The target is elongation factor 1-beta from Methanothrix, and the binder is a nanobody, numbered sequentially along its chain. Nothing here comes from a binding measurement: every structure and outcome is computed.

Target sequence: MGDAAVRMKVMPESTDVDLEKLAEDIRKAVPSFARMHAIEQKPIAFGLKALIVVTIMDDKGGRSPDEIEEAVRKLPGVESVEVEEVGLI

Starting design: QVQLVESGGGLVRPGGSLRLSCAASGSDFYLYIMGWYRQAPGKQRELVARINILDRTNYADSVKGRFTISRDNAKNAVYLQMNSLKPEDTAVYYCNAIYVFRRGENYWGQGTQVTVSS

Predicted starting complex, target first:
């Protein structure tokens, strides 16, 4: 069975959002069918940074990256979540 | 983009050991599948060992039990520990990186020579 990596871009609501706190909230919010691989901060513009989140899930397990996206979108301080890429590892 | 520089090659007697290192530069090292390939004169380049982003490893049958691939994401490095070396291990060893989200993005180092001879 192949595993898939899912890369998401999480935009915070503003430069005032505590990105370390948001990263921790994301780690806790990832559904049980997936697992956290990495979170990195990526500068966007004028002090605003996105969180780049990579999770691992079973490619054939019948679950969707959309479920991870929705769980993260509900967190305080999140403006948007976008699945950027899915890759088989 | 990633640039790869191998080191640690040399001349060693049969039964000896060498440790190859590959230093990677560039961003997102943790998202690359890393590998070691080798090419002896007159032969095609062949996979020796590969390690994916979850640290799962694969080895050529000819090196199983003698060679170990490992990675250190904090140092942007991948290693090949080569034990019980044989003359047939003589080759140029190349570090390889494949970006997990774009398997066509395939990067190679310049190679390091390993010679196993009495």
């Amino acid at each position: 069975m192949g595993d898939a990596a899912v890369r998401m871009k999480v935009m915070p609501e503003s430069t005032d959002v505590d990105l370390e706190k948001l990263a921790e909230d994301i780690r806790k919010a990832v559904p049980s069918f997936a697992r956290m691989h990495a979170i990195e901060q990526k500068p966007i513009a004028f002090g605003l940074k996105a969180l780049i989140v990579v999770t691992i899930m079973d490619d054939k397990g019948g679950r969707s990256p959309d479920e991870i996206e929705e769980a993260v979108r509900k967190l305080p301080g999140v403006e948007s979540v976008e699945v950027e890429e899915v890759g088989l590892i | 983009q990633v640039q790869l520089v191998e080191s640690g090659g040399g001349l060693v007697r049969p039964g000896g050991s060498l440790r190859l290192s590959c230093a990677a530069s560039g961003s997102d090292f943790y998202l690359y599948i890393m590998g070691w390939y080798r090419q002896a004169p007159g032969k095609q380049r062949e996979l020796v060992a590969r390690i994916n982003i979850l640290d799962r490893t694969n080895y050529a049958d000819s090196v199983k039990g003698r060679f170990t691939i490992s990675r250190d994401n904090a140092k942007n490095a991948v290693y090949l520990q080569m034990n019980s070396l044989k003359p047939e291990d003589t080759a140029v060893y190349y570090c390889n990186a494949i970006y997990v989200f774009r398997r066509g993005e395939n990067y190679w180092g310049q190679g390091t020579q390993v010679t196993v001879s009495s």

The starting design sets all three CDR loops against a site made mostly of strands. In CDR1, Tyr30 lies against the target's His37, Ala38 and Glu40, and Leu31 against its Val54. In CDR2, Ile53 meets the target's His37 and Ile89, Leu54 meets its Ile56 and Ile89, and Arg56 pairs with its Asp3.

In CDR3, Val100 touches the target's Ile89, while Phe101 spreads over its Ala5, Arg7, Glu85, Val86 and Gly87. The binder's Tyr99 and Arg103 hydrogen-bond to the target's Arg7 and Leu88 backbone, respectively.

Each step makes changes to the binder and is compared with the parent, the best design so far.

## Step 1: Position 56

How does Arg56→Pro affect recognition of the target? Predicted recognition suffers. The parent's arginine forms a salt bridge with the target's Asp3, though it also sits near the like-charged Arg35. The variant cannot be placed reliably. Proline removes the charge and restricts the backbone, so it may distort CDR2. The parent stays.

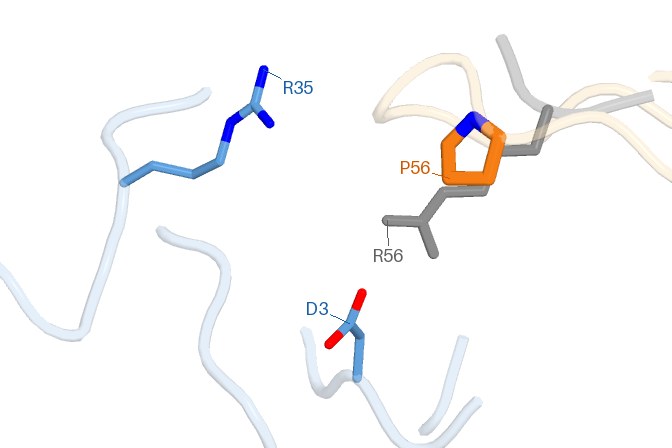
Arg56→Pro by the target's Asp3 and Arg35, with the old side chain gray, the new one orange and target residues blue. The close-ups each come from a single predicted structure, whose polar contacts are dashed; the text follows the consensus of the predictions, so the two can differ.

## Step 2: Positions 31, 100 and 101

Would Leu31→Thr, Val100→Ile and Phe101→Arg compromise the binder's hold? Yes, a weaker hold is predicted, and the changes are dropped. No dependable pose emerges. Swapping a ring for a positive charge beside the target's Arg7 could be costly, but the contacts with its Val54 and Ile89 are also at stake.

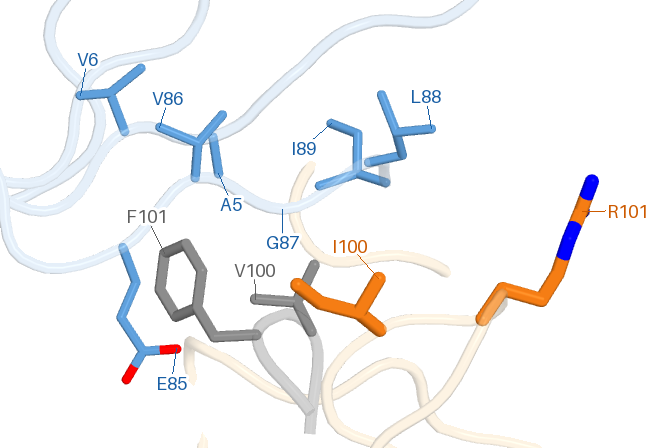
Phe101→Arg and Val100→Ile, laid onto the parent's pose, near the target's Ala5, Glu85 and Ile89.

## Step 3: Positions 31, 56 and 101

Do Leu31→Gln, Arg56→His and Phe101→Trp make a gain-of-binding variant? No, it is predicted to lose binding and is set aside. Its placement is uncertain. Glutamine may be too polar for the target's Val54, histidine is a poorer partner for its Asp3, and tryptophan may crowd the patch around its Ala5.

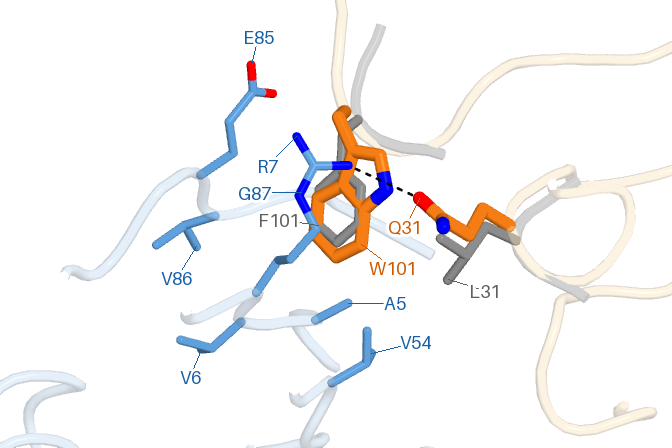
Phe101→Trp and Leu31→Gln near the target's Ala5, Arg7 and Val54.

## Step 4: Positions 30, 100 and 101

Are Tyr30→Phe, Val100→Leu and Phe101→Gln expected to increase affinity? No, a decrease is expected, so the parent stands. The model finds no convincing arrangement. The first two changes keep similar chemistry against the target's His37 and Ile89. Losing the ring over its Ala5 and Val86 looks more disruptive, though this is not tested separately.

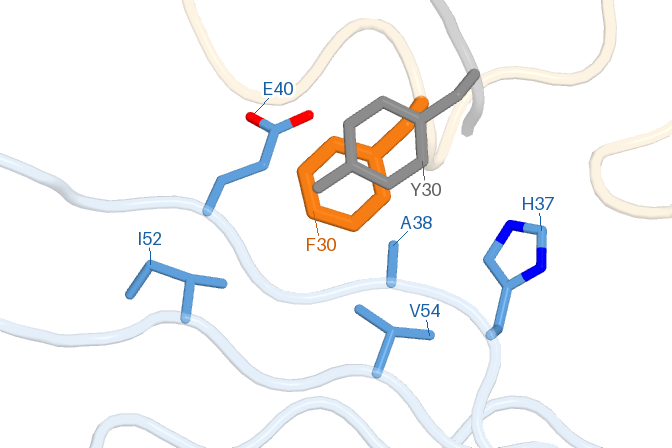
Tyr30→Phe near the target's His37, Ala38 and Glu40.

## Step 5: Position 53

What does Ile53→Leu do to recognition? Predicted recognition improves, and this becomes the parent. Leucine keeps the contacts with the target's His37 and Ile89 and also reaches its Ile56. Branching farther from the backbone apparently suits this hydrophobic patch.

Other binder residues gain too: Tyr30 makes a backbone hydrogen bond with the target's His37, Asn52 touches its Ile89, and Leu54 rests against its Arg35.

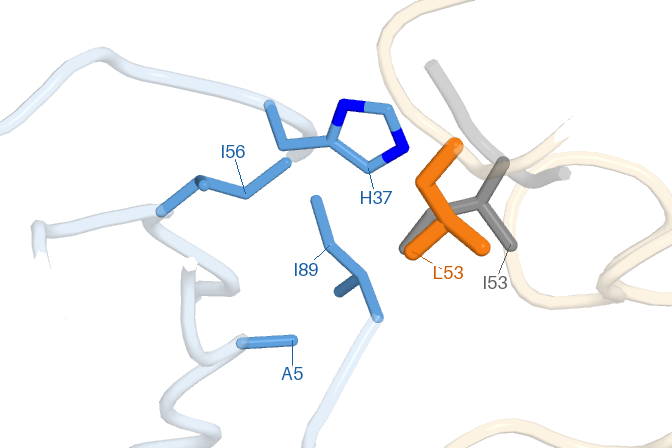
Ile53→Leu among the target's His37, Ile56 and Ile89.

## Step 6: Positions 31 and 103

Would Leu31→Phe and Arg103→Met loosen the hold? Yes, the predicted hold is far weaker, and neither is kept. No trustworthy pose remains. A ring may be too bulky where leucine meets the target's Val54, and methionine cannot supply arginine's hydrogen bond to its Leu88 backbone.

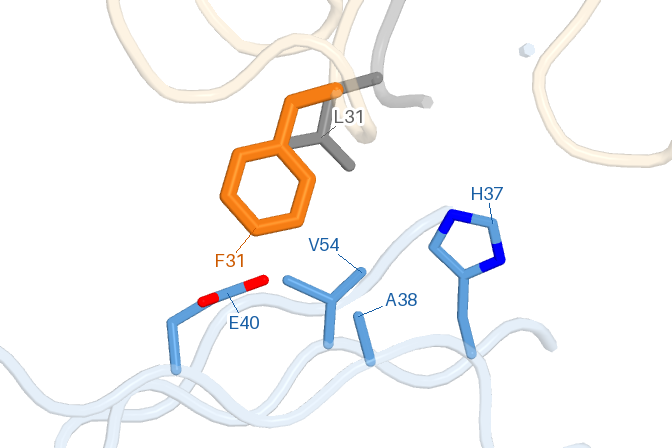
Leu31→Phe near the target's His37 and Val54.

## Step 7: Positions 31, 33 and 54

Should Leu31→Ile, Ile33→Phe and Leu54→Tyr count as a gain of binding? No, a large loss is predicted, and the parent stays. The binder's Leu31 touches the target's Val54, while its Ile33 and Leu54 both touch the target's Ile89. Two new rings might crowd that spot, but the variant is too uncertainly placed to tell.

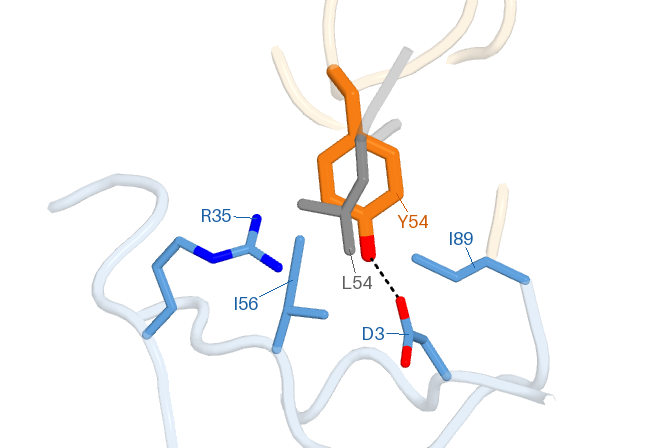
Leu54→Tyr near the target's Arg35, Ile56 and Ile89.

## Step 8: Positions 30, 53 and 54

Should affinity rise with Tyr30→Phe, Leu53→Thr and Leu54→Lys? No, it is expected to fall steeply, and the variant, which has no settled pose, is discarded. Phenylalanine lacks the hydroxyl for the parent's hydrogen bond to the target's Glu40. Threonine and lysine bring polarity to its Ile56 and Ile89, and lysine may repel its Arg35.

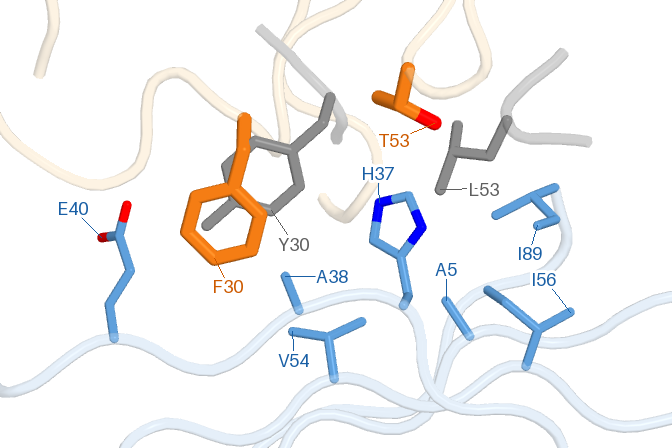
Tyr30→Phe and Leu53→Thr near the target's His37, Glu40, Ile56 and Ile89.

## Step 9: Positions 54 and 56

How is recognition affected by Leu54→Ala and Arg56→Lys? It looks essentially the same in the prediction, so the parent remains. Alanine loses the target's Ile56 and only grazes its Arg35 and Ile89. Lysine gives up the salt bridge to its Asp3 and finds no lasting partner. The contacts do not explain this tolerance, which suggests that neither original side chain is indispensable.

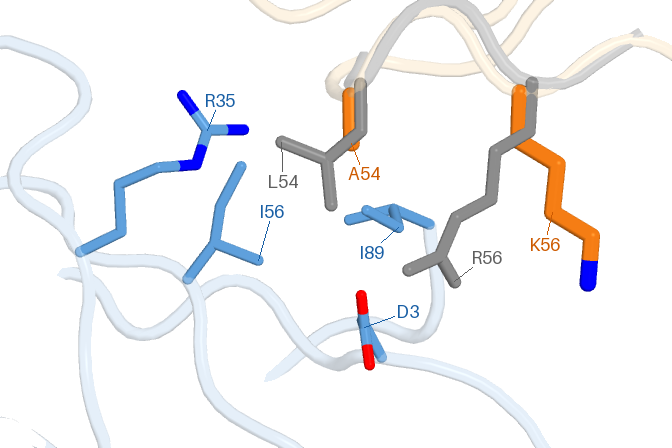
Leu54→Ala and Arg56→Lys near the target's Asp3, Arg35, Ile56 and Ile89.

## Step 10: Positions 56, 101 and 103

Are Arg56→Gln, Phe101→Met and Arg103→Leu likely to compromise the hold? Yes, severely in the prediction, and they are dropped. The binder cannot be positioned with confidence. It loses the side chains that bond to the target's Asp3 and Leu88, along with the flat ring over its strands, and these costs cannot be separated.

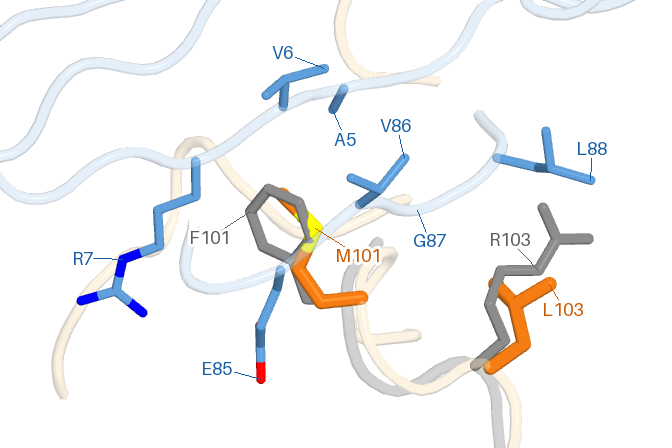
Phe101→Met and Arg103→Leu near the target's Arg7, Val86 and Leu88.

## Step 11: Positions 53, 54 and 102

Does a variant with Leu53→Asn, Leu54→Ile and Arg102→Lys gain binding? No, predicted binding drops sharply, and the parent is retained. No clear pose is found. Polar asparagine seems ill suited to the target's Ile56 and Ile89, although the packing at binder position 54 and Arg102's salt bridge to the target's Glu85 may also be disturbed.

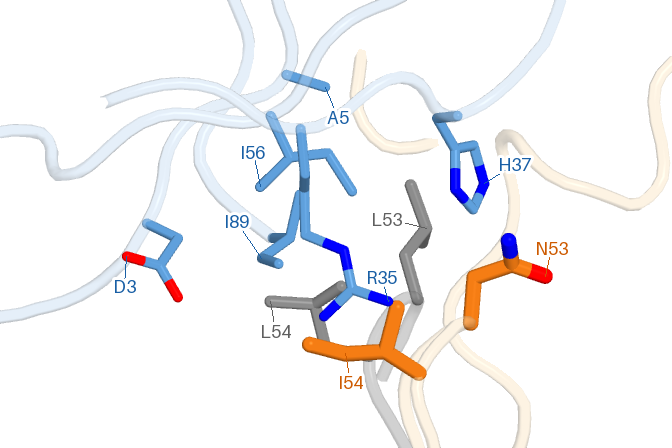
Leu54→Ile and Leu53→Asn, laid onto the parent's pose, near the target's His37, Ile56 and Ile89.

## Step 12: Positions 30 and 54

Are Tyr30→Asn and Leu54→Ile expected to raise affinity? Yes, an increase is expected, and both enter the new parent. Asparagine keeps the backbone hydrogen bond with the target's His37 but sheds tyrosine's packing and its bond to the target's Glu40. Isoleucine still meets the target's Arg35, Ile56 and Ile89.

The binder's Phe101 now also reaches the target's Val54. The pair may let that ring settle more snugly, but neither change can be credited alone.

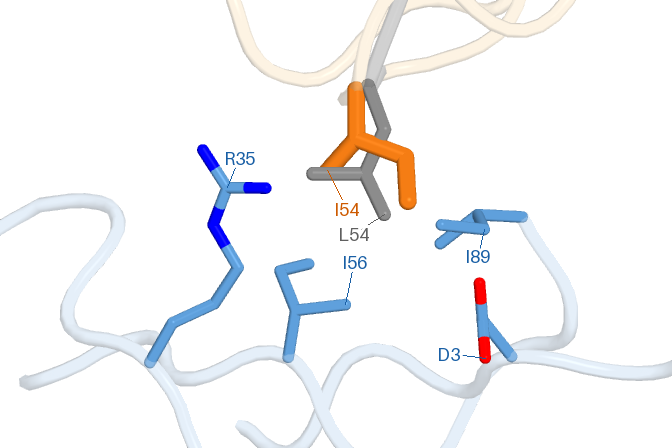
Leu54→Ile near the target's Arg35, Ile56 and Ile89.

## Step 13: Position 31

What is the effect of Leu31→Ile on recognition? Predicted recognition worsens, so leucine stays. Isoleucine still touches the target's Val54, but the binder's Phe101 no longer does. The binder's Arg102 moves away from the like-charged Arg7 of the target, evidently without enough benefit. Leucine's shape may help seat the Phe101 ring.

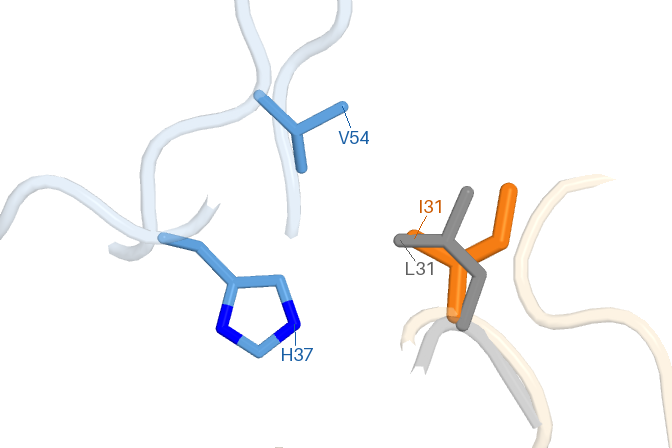
Leu31→Ile near the target's His37 and Val54.

## Step 14: Positions 28 and 103

Would Asp28→His and Arg103→Tyr weaken the hold? Probably not; the predicted hold is about the same, and the parent stands. Histidine hydrogen-bonds to the target's Glu40, where aspartate had no regular partner, while tyrosine loses the bond to its Leu88. The binder's Arg102 trades its salt bridge with the target's Glu85 for a backbone hydrogen bond. Gains and losses may cancel.

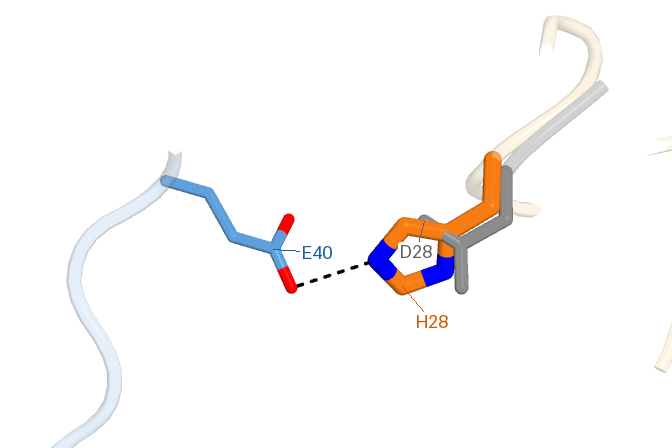
Asp28→His beside the target's Glu40.

## Step 15: Positions 28, 103 and 104

Do Asp28→Glu, Arg103→Lys and Gly104→Ser amount to a gain of binding? Yes, a gain is predicted, and all three are carried forward. Glutamate, one carbon longer than aspartate, forms a salt bridge with the target's Arg7. Lysine preserves the hydrogen bond to its Leu88 backbone, and serine, like glycine, makes no persistent contact. The new bridge is the likeliest reason, though it is not isolated.

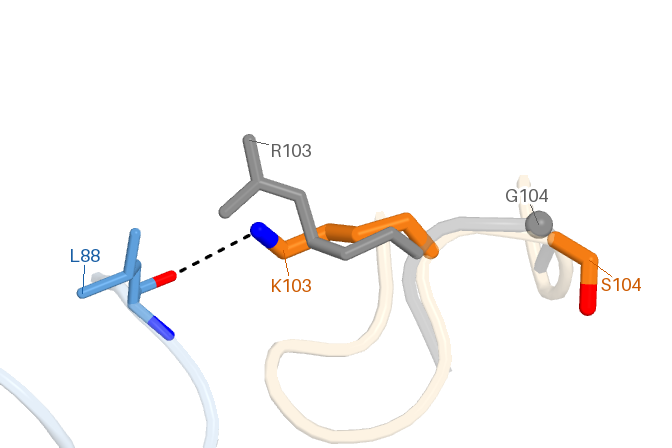
Arg103→Lys and Gly104→Ser near the target's Leu88.

## Step 16: Position 101

Is Phe101→Tyr expected to increase affinity? No, a decrease is expected, and phenylalanine is kept. Tyrosine still covers the target's Ala5, Arg7, Glu85 and Val86 and picks up Gly87, but loses Val6 and Val54. The binder's Leu53 also parts from the target's His37. The added hydroxyl seems to push the ring out of a close, largely nonpolar fit.

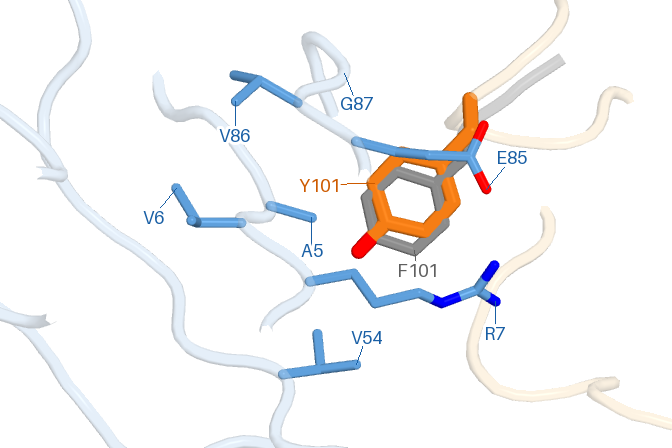
Phe101→Tyr among the target's Ala5, Val6, Arg7, Val54 and Val86.

## Step 17: Positions 28 and 56

How do Glu28→Trp and Arg56→Tyr affect recognition? The model predicts poorer recognition, so neither is adopted. Tryptophan lies against the target's Glu40 and Ile52 instead of pairing with its Arg7. Tyrosine merely brushes the target's Met1 and Asp3, losing that salt bridge.

The binder's Tyr99 also loses its hydrogen bond to the target's Arg7, and the binder's Arg102 moves away from that like charge. The new packing apparently cannot repay the lost polar bonds.

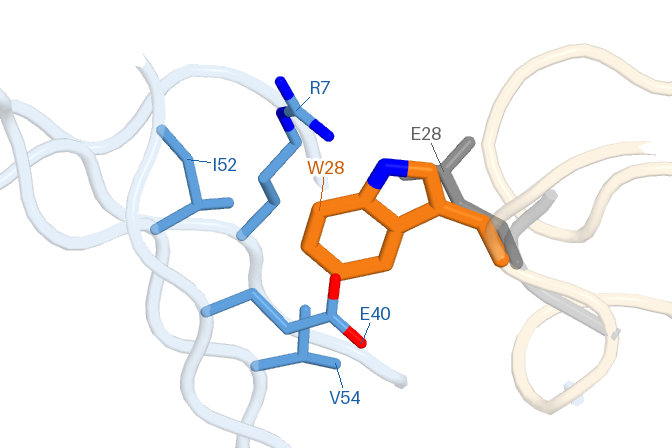
Glu28→Trp near the target's Arg7, Glu40 and Ile52.

## Step 18: Positions 53, 56 and 100

Would Leu53→Ala, Arg56→Leu and Val100→Tyr compromise the hold? Yes, a much weaker hold is predicted, and the parent stays. The variant has no credible placement. Alanine may leave a gap by the target's His37 and Ile89, leucine cannot pair with its Asp3, and tyrosine may not fit where valine meets its Ala5, Gly87 and Ile89.

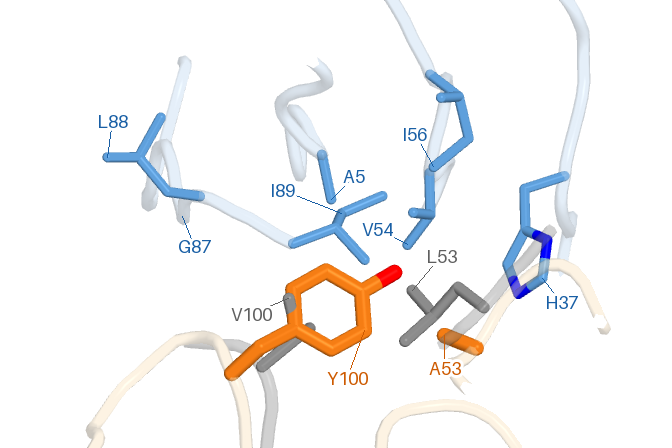
Val100→Tyr and Leu53→Ala near the target's Ala5, His37, Gly87 and Ile89.

## Step 19: Position 101

Should Phe101→Asn be considered a gain-of-binding variant? No, it loses predicted binding by a wide margin and is not kept. This change alone leaves no reliable pose. Small, polar asparagine probably cannot fill the space among the target's Ala5, Val6, Val54 and Val86, which suggests that the ring anchors the interface.

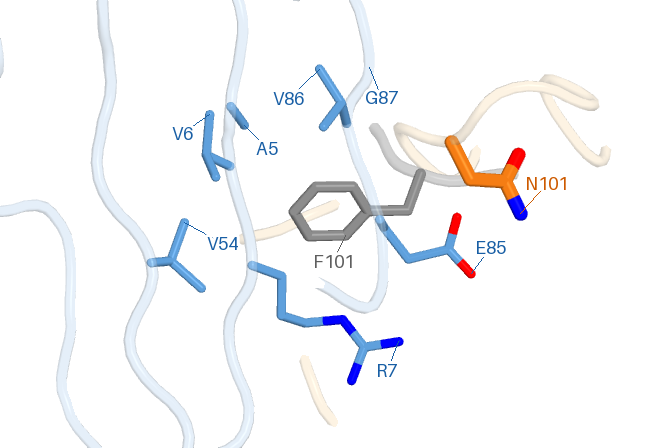
Phe101→Asn among the target's Ala5, Val6, Arg7, Val54 and Val86.

## What this target wants

The best design comes from step 15 and carries Asp28→Glu, Tyr30→Asn, Ile53→Leu, Leu54→Ile, Arg103→Lys and Gly104→Ser. It is predicted to bind far better than the start, and its interface is modelled with confidence.

Final design: QVQLVESGGGLVRPGGSLRLSCAASGSEFNLYIMGWYRQAPGKQRELVARINLIDRTNYADSVKGRFTISRDNAKNAVYLQMNSLKPEDTAVYYCNAIYVFRKSENYWGQGTQVTVSS

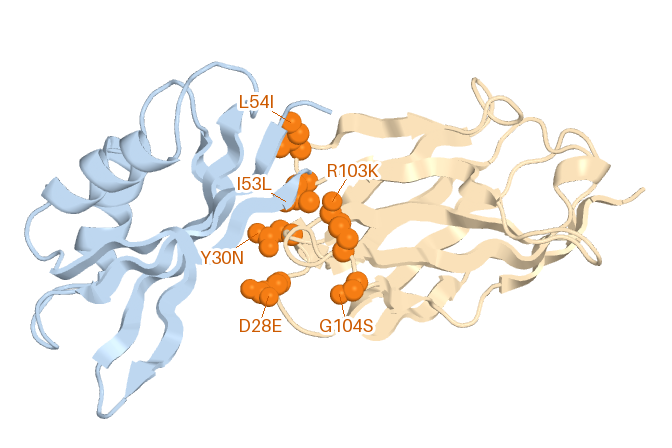
The final complex, with the target pale blue, the binder pale orange and side chains that differ from the start as orange spheres.

The predictions favor a closely fitted hydrophobic center. The binder's Phe101 covers the target's strands around Ala5, Val54 and Val86, and its Leu31 also meets the target's Val54. Leucine at binder position 53 joins Ile33, Ile54 and Val100 around the target's Ile89, though position 54 appears to tolerate a smaller side chain.

Around that center, the favored design uses polar partners: Glu28 and Tyr99 for the target's Arg7, a backbone bond from Asn30 to its His37, Arg56 for its Asp3, Arg102 for its Glu85, and Lys103 for its Leu88 backbone. These look more negotiable, since some can be lost in combinations with little predicted effect.

The predictions argue most directly against tyrosine or asparagine at binder position 101, isoleucine at 31 and proline at 56. Less certainly, because they appear only alongside other changes, they discourage small or polar side chains at 53 and extra rings around the target's Ile89.